# Fitting a nanobody to a DUF1798 family protein

The target, a DUF1798 family protein from Bacillaceae, presents a chemically mixed site. Aromatic rings and small hydrophobic groups lie among charged and amide side chains, so a binder has to cover the greasy patches without stranding their polar neighbors. All structures here are computed, and each outcome reflects a prediction model's assessment of the interface, not a measurement.

Target sequence: MSKTEALALTEQMLKLLDEINDLYEEVRATKKECDFTNEVEPFAKKADELTDSWQQRIEAVIQNEQGHFTGERHVGQVVENIRQLSVQAFYWSTSYSRFKGYLQSTQFLLKTMERQLKESE

Starting nanobody: QVQLQESGGGLVQPGGSLRLSCTASESLSDFYFMGWYRQISGKERELVARIWIGNGDTDYSDSVKGRFTITRDNTKNTVYLQMNSLKRGDTAVYYCNAGRYDGSDVSEIWGQGTQVTVSS

Modelled complex:
């Protein structure tokens, strides 16, 4: 059963969001013009690889729960949000309020799924 | 190789309008963003406008807000920059720029540039 793996990956996704937030706050504060090849590219690839692994595991758990997993309808939204945020964080011109809104909603969705994984047996 | 083809540049009088187009050789669905930078002679390249493909967010430099509008047409793999109320200070080479993810590689792509000249 992959619930332990899905939980570990969900926790890594939450840590990734913290990294994304910290990155954006620094980029915003300094107005740094980030290098795409050496900075954006490797981070975006790493974020996408983690997100793909998470999606695979969480969808397997959802399949085994036969539609009783809270938040199943939002997996695609988490994937879309993280893919976009992991690149947007490098661009200081990104709207602060919209960035923080997507980040906070994604964090909420992941925390909800984390809670459900911890409670399921 | 993904390529970007710009068009729509030219000579226009102050107060006039132009519409730039940038067509990608592949589907826009694989892009994080597309947008425009410009290089005014003697200055560093600067952001003009960017559209984030996944969520439709737009970024504009302060110097063009309210005058320029970036839009997209996914069916034509094209992004447009509508430039209104043009000023002599908008004279520059305009470069299309994109960040793309194709499922395995992340890359940045630049067009060759198109000249916009605002002069009477």
């Amino acid at each position: 059963m992959s619930k332990t793996e899905a939980l570990a990956l969900t926790e890594q996704m939450l840590k990734l969001l913290d990294e994304i937030n910290d990155l954006y706050e620094e980029v915003r504060a300094t107005k740094k013009e980030c290098d795409f090849t050496n900075e954006v590219e490797p981070f975006a690839k790493k974020a996408d690889e983690l997100t793909d692994s998470w999606q695979q595991r969480i969808e397997a758990v959802i399949q085994n729960e036969q539609g009783h997993f809270t938040g199943e309808r939002h997996v695609g939204q988490v994937v879309e949000n993280i893919r976009q945020l992991s690149v947007q964080a490098f661009y200081w011109s990104t709207s602060y309020s919209r960035f923080k809104g997507y980040l906070q909603s994604t964090q909420f969705l992941l925390k909800t799924m984390e809670r459900q994984l911890k409670e399921s047996e | 190789q993904v390529q970007l083809q710009e068009s729509g540049g030219g000579l226009v009088q102050p107060g006039g309008s132009l519409r730039l187009s940038c067509t990608a050789s592949e589907s826009l669905s694989d892009f994080y963003f597309m947008g425009w930078y410009r290089q005014i002679s003697g200055k560093e390249r600067e952001l003009v406008a960017r559209i984030w493909i996944g969520n439709g967010d737009t970024d504009y430099s302060d110097s063009v807000k309210g005058r320029f509008t970036i839009t997209r047409d996914n069916t034509k793999n094209t992004v447009y920059l509508q430039m209104n109320s043009l000023k002599r200070g908008d004279t520059a080479v305009y470069y299309c720029n994109a960040g793309r993810y194709d499922g395995s590689d992340v890359s940045e792509i630049w067009g060759q540039g198109t000249q916009v000249t605002v002069s009477s």

Numbering is sequential along each chain, not by an antibody scheme. The binder's three binding loops all reach the target: CDR1 near F36 and V87, CDR2 around Q84, Y91 and R98, and CDR3 along the helix carrying E41, K45 and D48. Each round alters the baseline, the best binder so far, and only predicted improvements are carried forward.

## Contacts around the target's K45 and Y91

Round 1 substitutes S to D at position 104 and D to F at position 105. The serine grazes target K45, and the aspartate forms a salt bridge with it. For binding, the pair is predicted to be detrimental. Binder D104 stays peripheral and F105 finds no stable partner, so a charge pair seems to be surrendered for nothing.

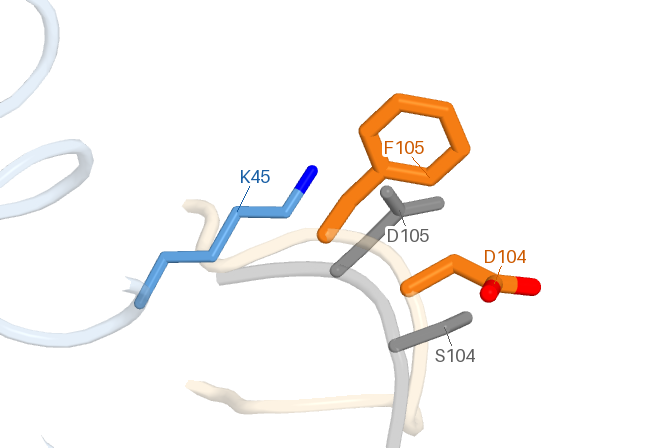
S to D at position 104 and D to F at position 105 beside target K45, with old side chains gray, new ones orange and target residues blue. Here and below, any dashes link polar atoms that lie close in one sampled model; the text goes by what most predictions agree on, which may be fewer bonds.

Round 2 makes R to S at position 50 and G to A at position 54. The arginine lies against target Y91 and hydrogen-bonds to S93, while the glycine backbone bonds to target Q84. The predicted outcome is a steep decline. No reliable pose emerges, and either substitution could be responsible.

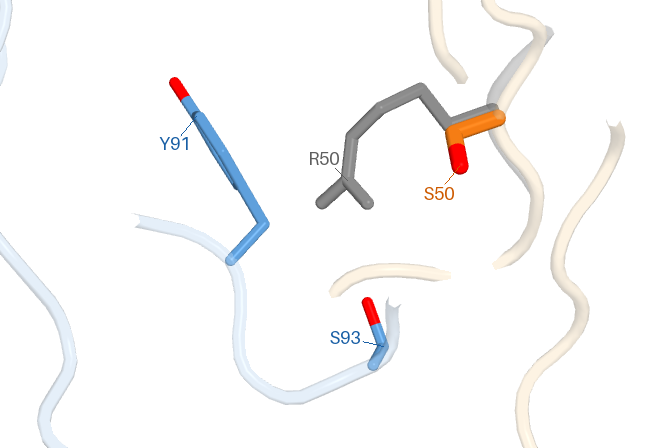
R to S at position 50, laid onto the baseline pose near target Y91 and S93.

Round 3 tries Y to G at position 32 and Y to R at position 101, replacing rings that touch target V87 and D48, respectively. With both in place, the modelled binder underperforms the baseline. Binder R101 pairs with target D48 but approaches the like-charged R83, G32 has no lasting contact, and D105 loses its salt bridge. Stripping the ring from position 32 plausibly costs useful packing.

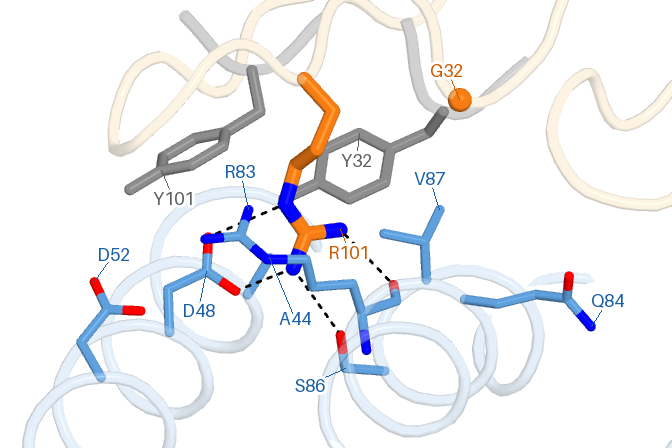
Y to G at position 32 and Y to R at position 101, with target D48, R83 and V87.

Round 4 brings W to H at position 52 and D to T at position 59. The tryptophan spans target Q84, V87, Q88 and Y91, and the aspartate meets target S93. The pair is computed to be highly detrimental. The binder cannot be placed with confidence, perhaps because histidine covers less surface than tryptophan.

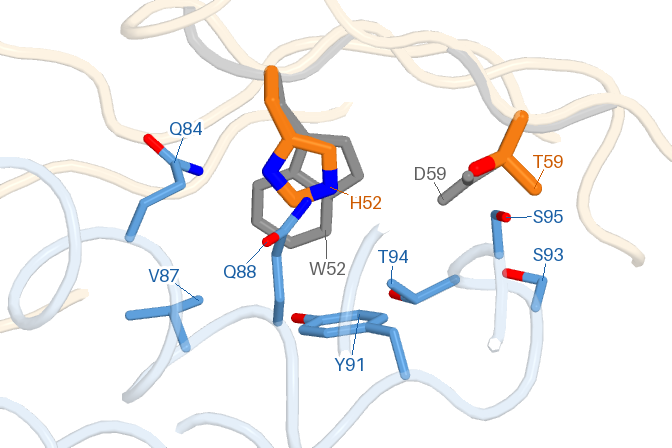
W to H at position 52 and D to T at position 59, laid onto the baseline pose near target V87, Y91 and S93.

Round 5 combines Y to H at position 32, which touches target V87, with D to Y at position 57, the salt-bridge partner of target R98. Predicted binding falls sharply. Losing that charge pair is a reasonable suspect, though there is no dependable pose to inspect.

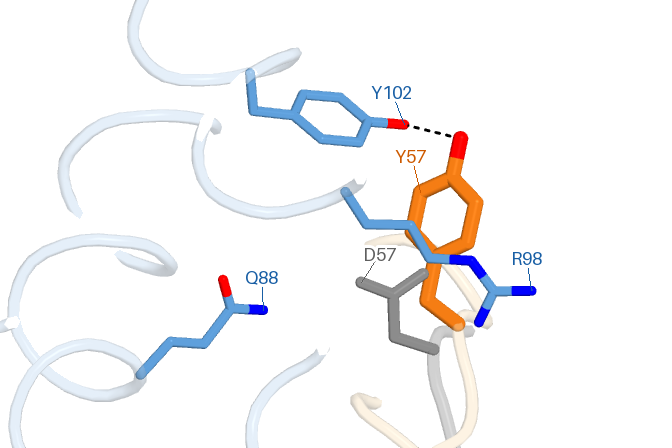
D to Y at position 57, with target Q88, R98 and Y102.

## The surface from the target's Q84 to S93

Round 6 substitutes Y to F at position 32, against target V87, and S to A at position 104, at the fringe of target K45. This binder is expected to trail the baseline. Its F32 still covers target V87 and also contacts R83 and Q84, while its A104 remains marginal. Each substitution removes a hydroxyl, but the contacts do not explain the loss.

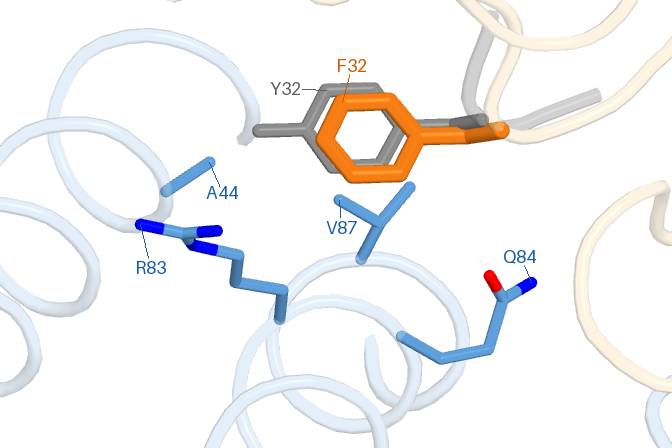
Y to F at position 32, with target R83, Q84 and V87.

Round 7 pairs Y to H at position 32 with G to P at position 54, whose original residues contact target V87 and Q84, respectively. The predicted effect is strongly detrimental. Binder H32 keeps contact with V87, but P54 merely rests against Q84. Binder D59 gains contacts while N55, D105 and V106 lose some. Proline lacks an amide hydrogen and restricts the backbone, which may explain the missing hydrogen bond to Q84.

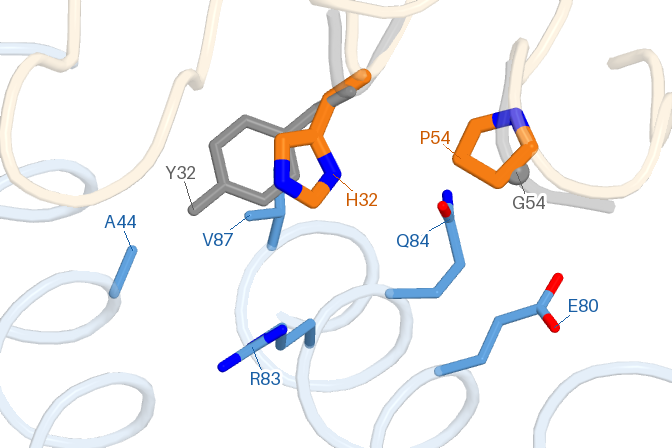
Y to H at position 32 and G to P at position 54, with target R83, Q84 and V87.

Round 8 makes R to S at position 50, beside target Y91 and S93, and S to T at position 107, which skims target F36 and E41. The computed outcome is a large decline, with no trustworthy pose. Sharing a substitution with round 2 puts suspicion on the missing arginine.

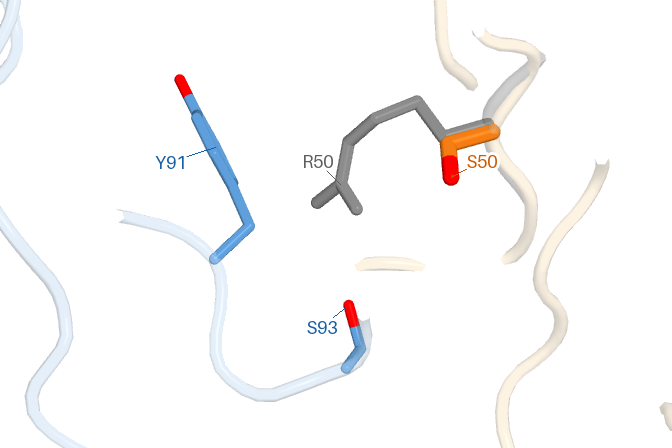
R to S at position 50, overlaid on the baseline pose with target Y91 and S93.

Round 9 tries R to P at position 50, replacing the same arginine, and E to D at position 108, which leans on target F36. The binder is predicted to fall far below the baseline, and its placement is again uncertain. The arginine's long reach and hydrogen bonding probably matter, although it is never changed alone.

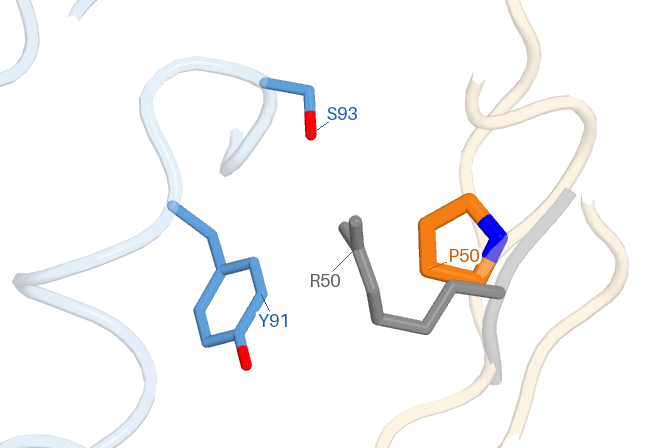
R to P at position 50, overlaid on the baseline pose with target Y91 and S93.

## The target's F36 and the neighboring helices

Round 10 introduces G to Y at position 99 and V to Y at position 106. The glycine scarcely reaches target F36, while the valine nestles among target F36, E41, A44 and K45. The pair is predicted to be very detrimental. Both rings find contacts, but binder Y99 now lies on F36, which binder F33 and Y106 do not reach, and the D105 salt bridge disappears. The added bulk seems to displace existing packing.

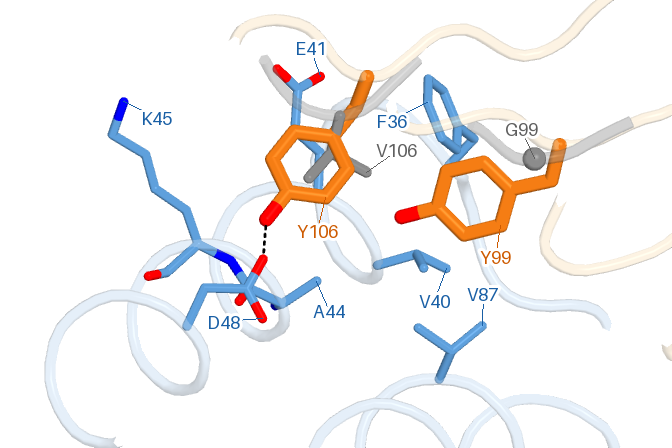
G to Y at position 99 and V to Y at position 106, with target F36, A44 and K45.

Round 11 makes V to L at position 106, in that same niche, and S to T at position 107, at its edge. The result is a decline in predicted binding. Binder L106 touches target F36, V40 and E41 but leaves A44 and K45, and T107 hardly engages. Leucine branches farther from the backbone than valine, which may fit less well here.

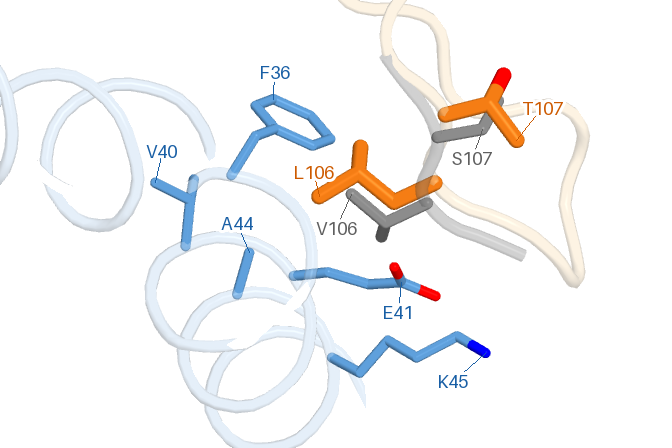
V to L at position 106 and S to T at position 107, with target F36, V40, A44 and K45.

Round 12 combines M to V at position 34, which has no regular target contact, with Y to R at position 101, which hydrogen-bonds to target D48. The modelled binder outbinds the baseline, so both are kept. Binder V34 stays off the target, and R101 lies against target R83 despite their like charges. Binder Y32, W52 and D57 gain contacts with target D48, T94 and Q88, respectively, while D105 loses its salt bridge. Unlike in round 3, Y32 is available to bond with D48, which may explain the difference, though V34 could also help indirectly.

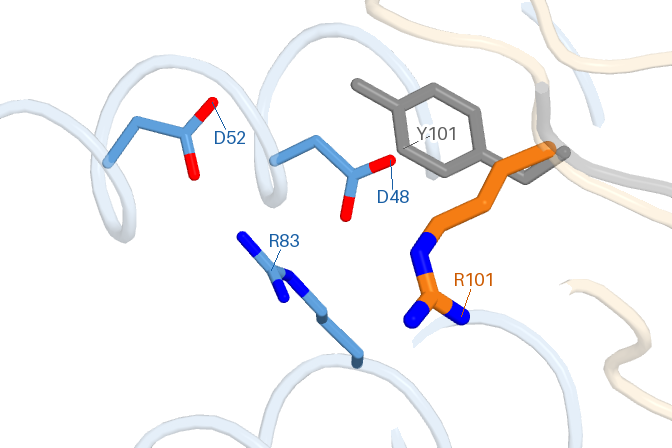
Y to R at position 101, with target D48, D52 and R83.

Round 13 substitutes W to T at position 52, over target V87, Q88, Y91 and T94, and V to Q at position 106, beside target F36. For predicted binding, this is detrimental. The pose shifts, with binder T52 touching target Q84 and Q88 and binder Q106 disengaged. New contacts elsewhere apparently cannot repay the lost hydrophobic packing.

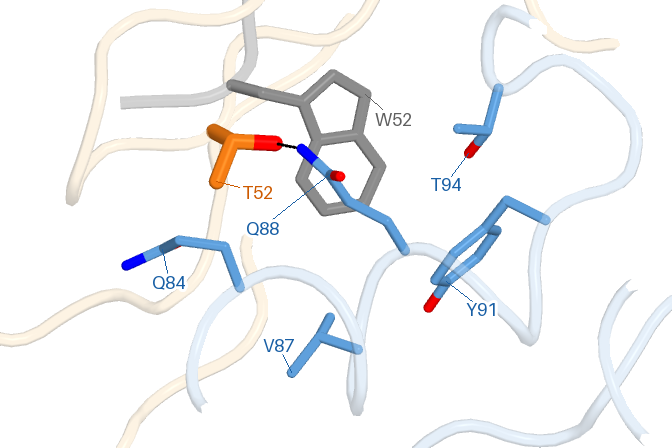
W to T at position 52, with target Q84, V87, Q88 and Y91.

Round 14 makes Y to I at position 32 and R to Q at position 101. Both old residues touch target R83, and the tyrosine also contacts target D48, Q84 and V87. Computed binding declines. Binder Q101 hydrogen-bonds to R83, but I32 keeps only V87, and CDR2 loses contacts. Isoleucine's inability to bond with D48 is a plausible cause.

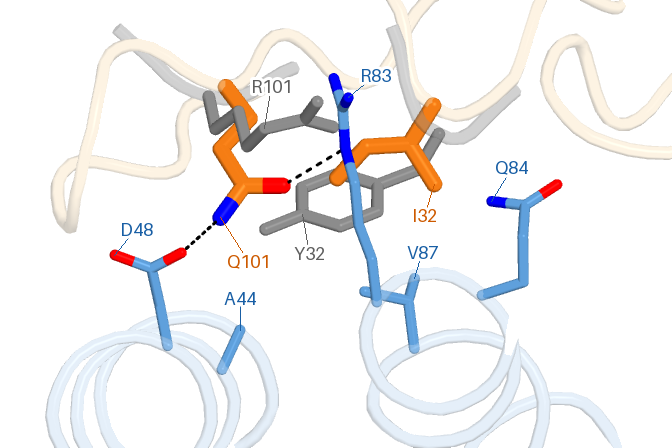
Y to I at position 32 and R to Q at position 101, with target D48, R83 and V87.

## The flanks near the target's Y102 and D48

Round 15 tries N to Y at position 55, which contacts target Q88 and Y102, and V to I at position 106, among target F36, E41, A44 and K45. The binder is predicted to surpass the baseline, and both substitutions carry forward. Its Y55 lies against target Q84 and Y102 and bonds to the N81 backbone, while its I106 keeps all of valine's partners. Broader aromatic coverage and preserved branching may outweigh contacts lost by binder D57 and R101, but neither substitution is isolated.

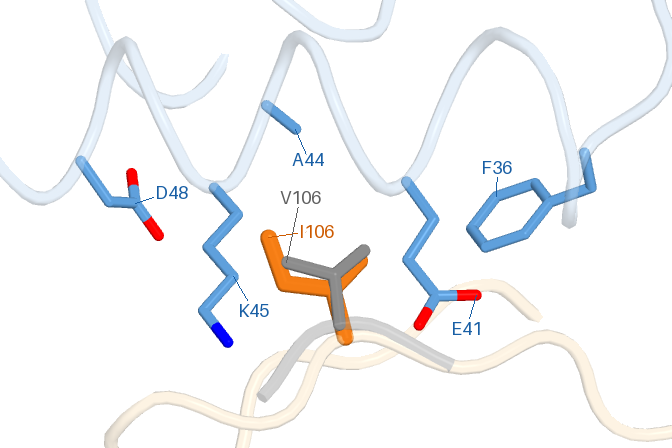
V to I at position 106, with target F36, E41, A44 and K45.

Round 16 brings D to W at position 57, paired with target R98, and E to K at position 108, against target F36. The predicted effect is severely detrimental, leaving no convincing pose. As in round 5, removing the acid facing R98 may be costly, though the charge reversal could contribute.

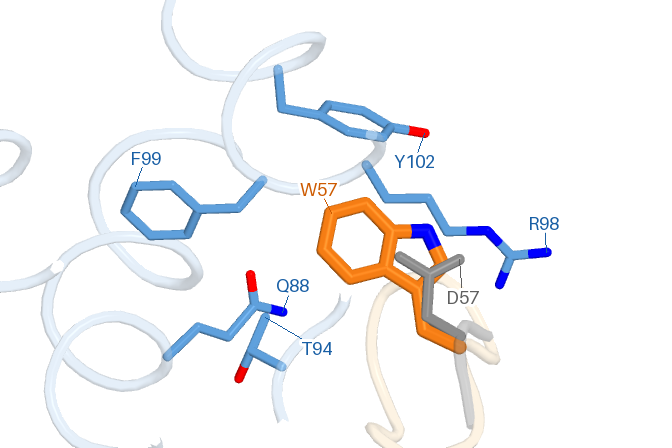
D to W at position 57, with target Q88, R98 and Y102.

Round 17 makes R to Q at position 101 and S to M at position 107. The arginine now forms salt bridges with target D48 and D52, close to R83, and the serine brushes target F36. Predicted binding is essentially unchanged, so the baseline stays. Binder Q101 and Y32 hydrogen-bond to R83, D105 regains its salt bridge, and M107 remains marginal. The polar gains and losses seem to cancel.

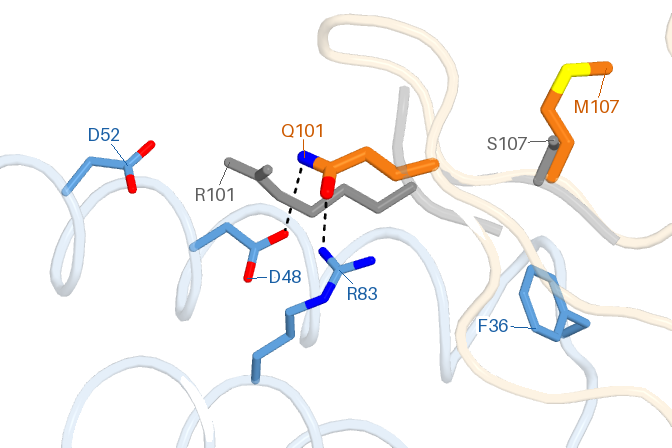
R to Q at position 101 and S to M at position 107, with target F36, D48, D52 and R83.

Round 18 substitutes D to R at position 102, which has no stable target partner, and S to Y at position 104, barely within reach of target K45. With these in place, the binder is expected to outbind the baseline, and both are kept. Binder Y104 stretches across target K45, D48, E49 and D52, hydrogen-bonding to D52, while binder R101 trades its D52 salt bridge for packing against R83. The ring is the visible gain, but R102, though out of contact, might favor this acidic helix through its charge.

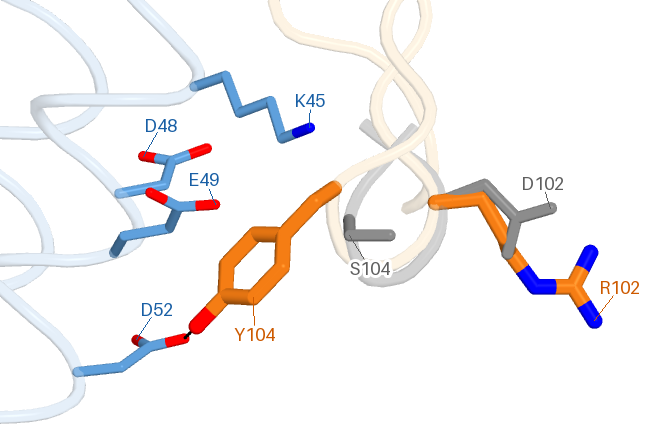
D to R at position 102 and S to Y at position 104, with target K45, D48, E49 and D52.

## The whole interface

The best design comes from round 18 and carries V34, Y55, R101, R102, Y104 and I106. Its interface is confidently modelled, and its predicted binding is far better than the starting nanobody's.

Final sequence: QVQLQESGGGLVQPGGSLRLSCTASESLSDFYFVGWYRQISGKERELVARIWIGYGDTDYSDSVKGRFTITRDNTKNTVYLQMNSLKRGDTAVYYCNAGRRRGYDISEIWGQGTQVTVSS

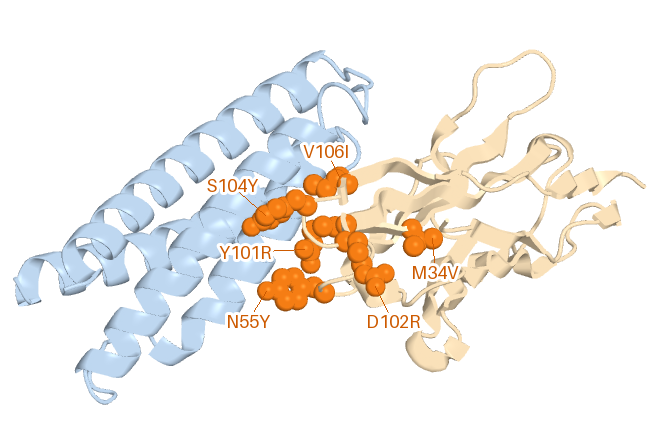
The final complex, with the target pale blue, the binder pale orange and side chains that differ from the start as orange spheres.

The predictions favor an aromatic center, with binder F33 and W52 covering target V87 and Y91, and binder Y32 offering both a ring and a hydrogen bond to target D48. Around it, they favor arginine at position 50, flexible glycine at 54 and an acid at 57 facing target R98. Position 106 appears to suit valine or isoleucine, both branched next to the backbone. Tyrosines at 55 and 104 extend the covered surface, while 101 accepts arginine or glutamine.

Because substitutions come in pairs, these preferences remain inferences. The predictions argue against shrinking the central aromatics, removing binder R50 or D57, putting proline at 54, or crowding target F36 with large rings at 99 and 106.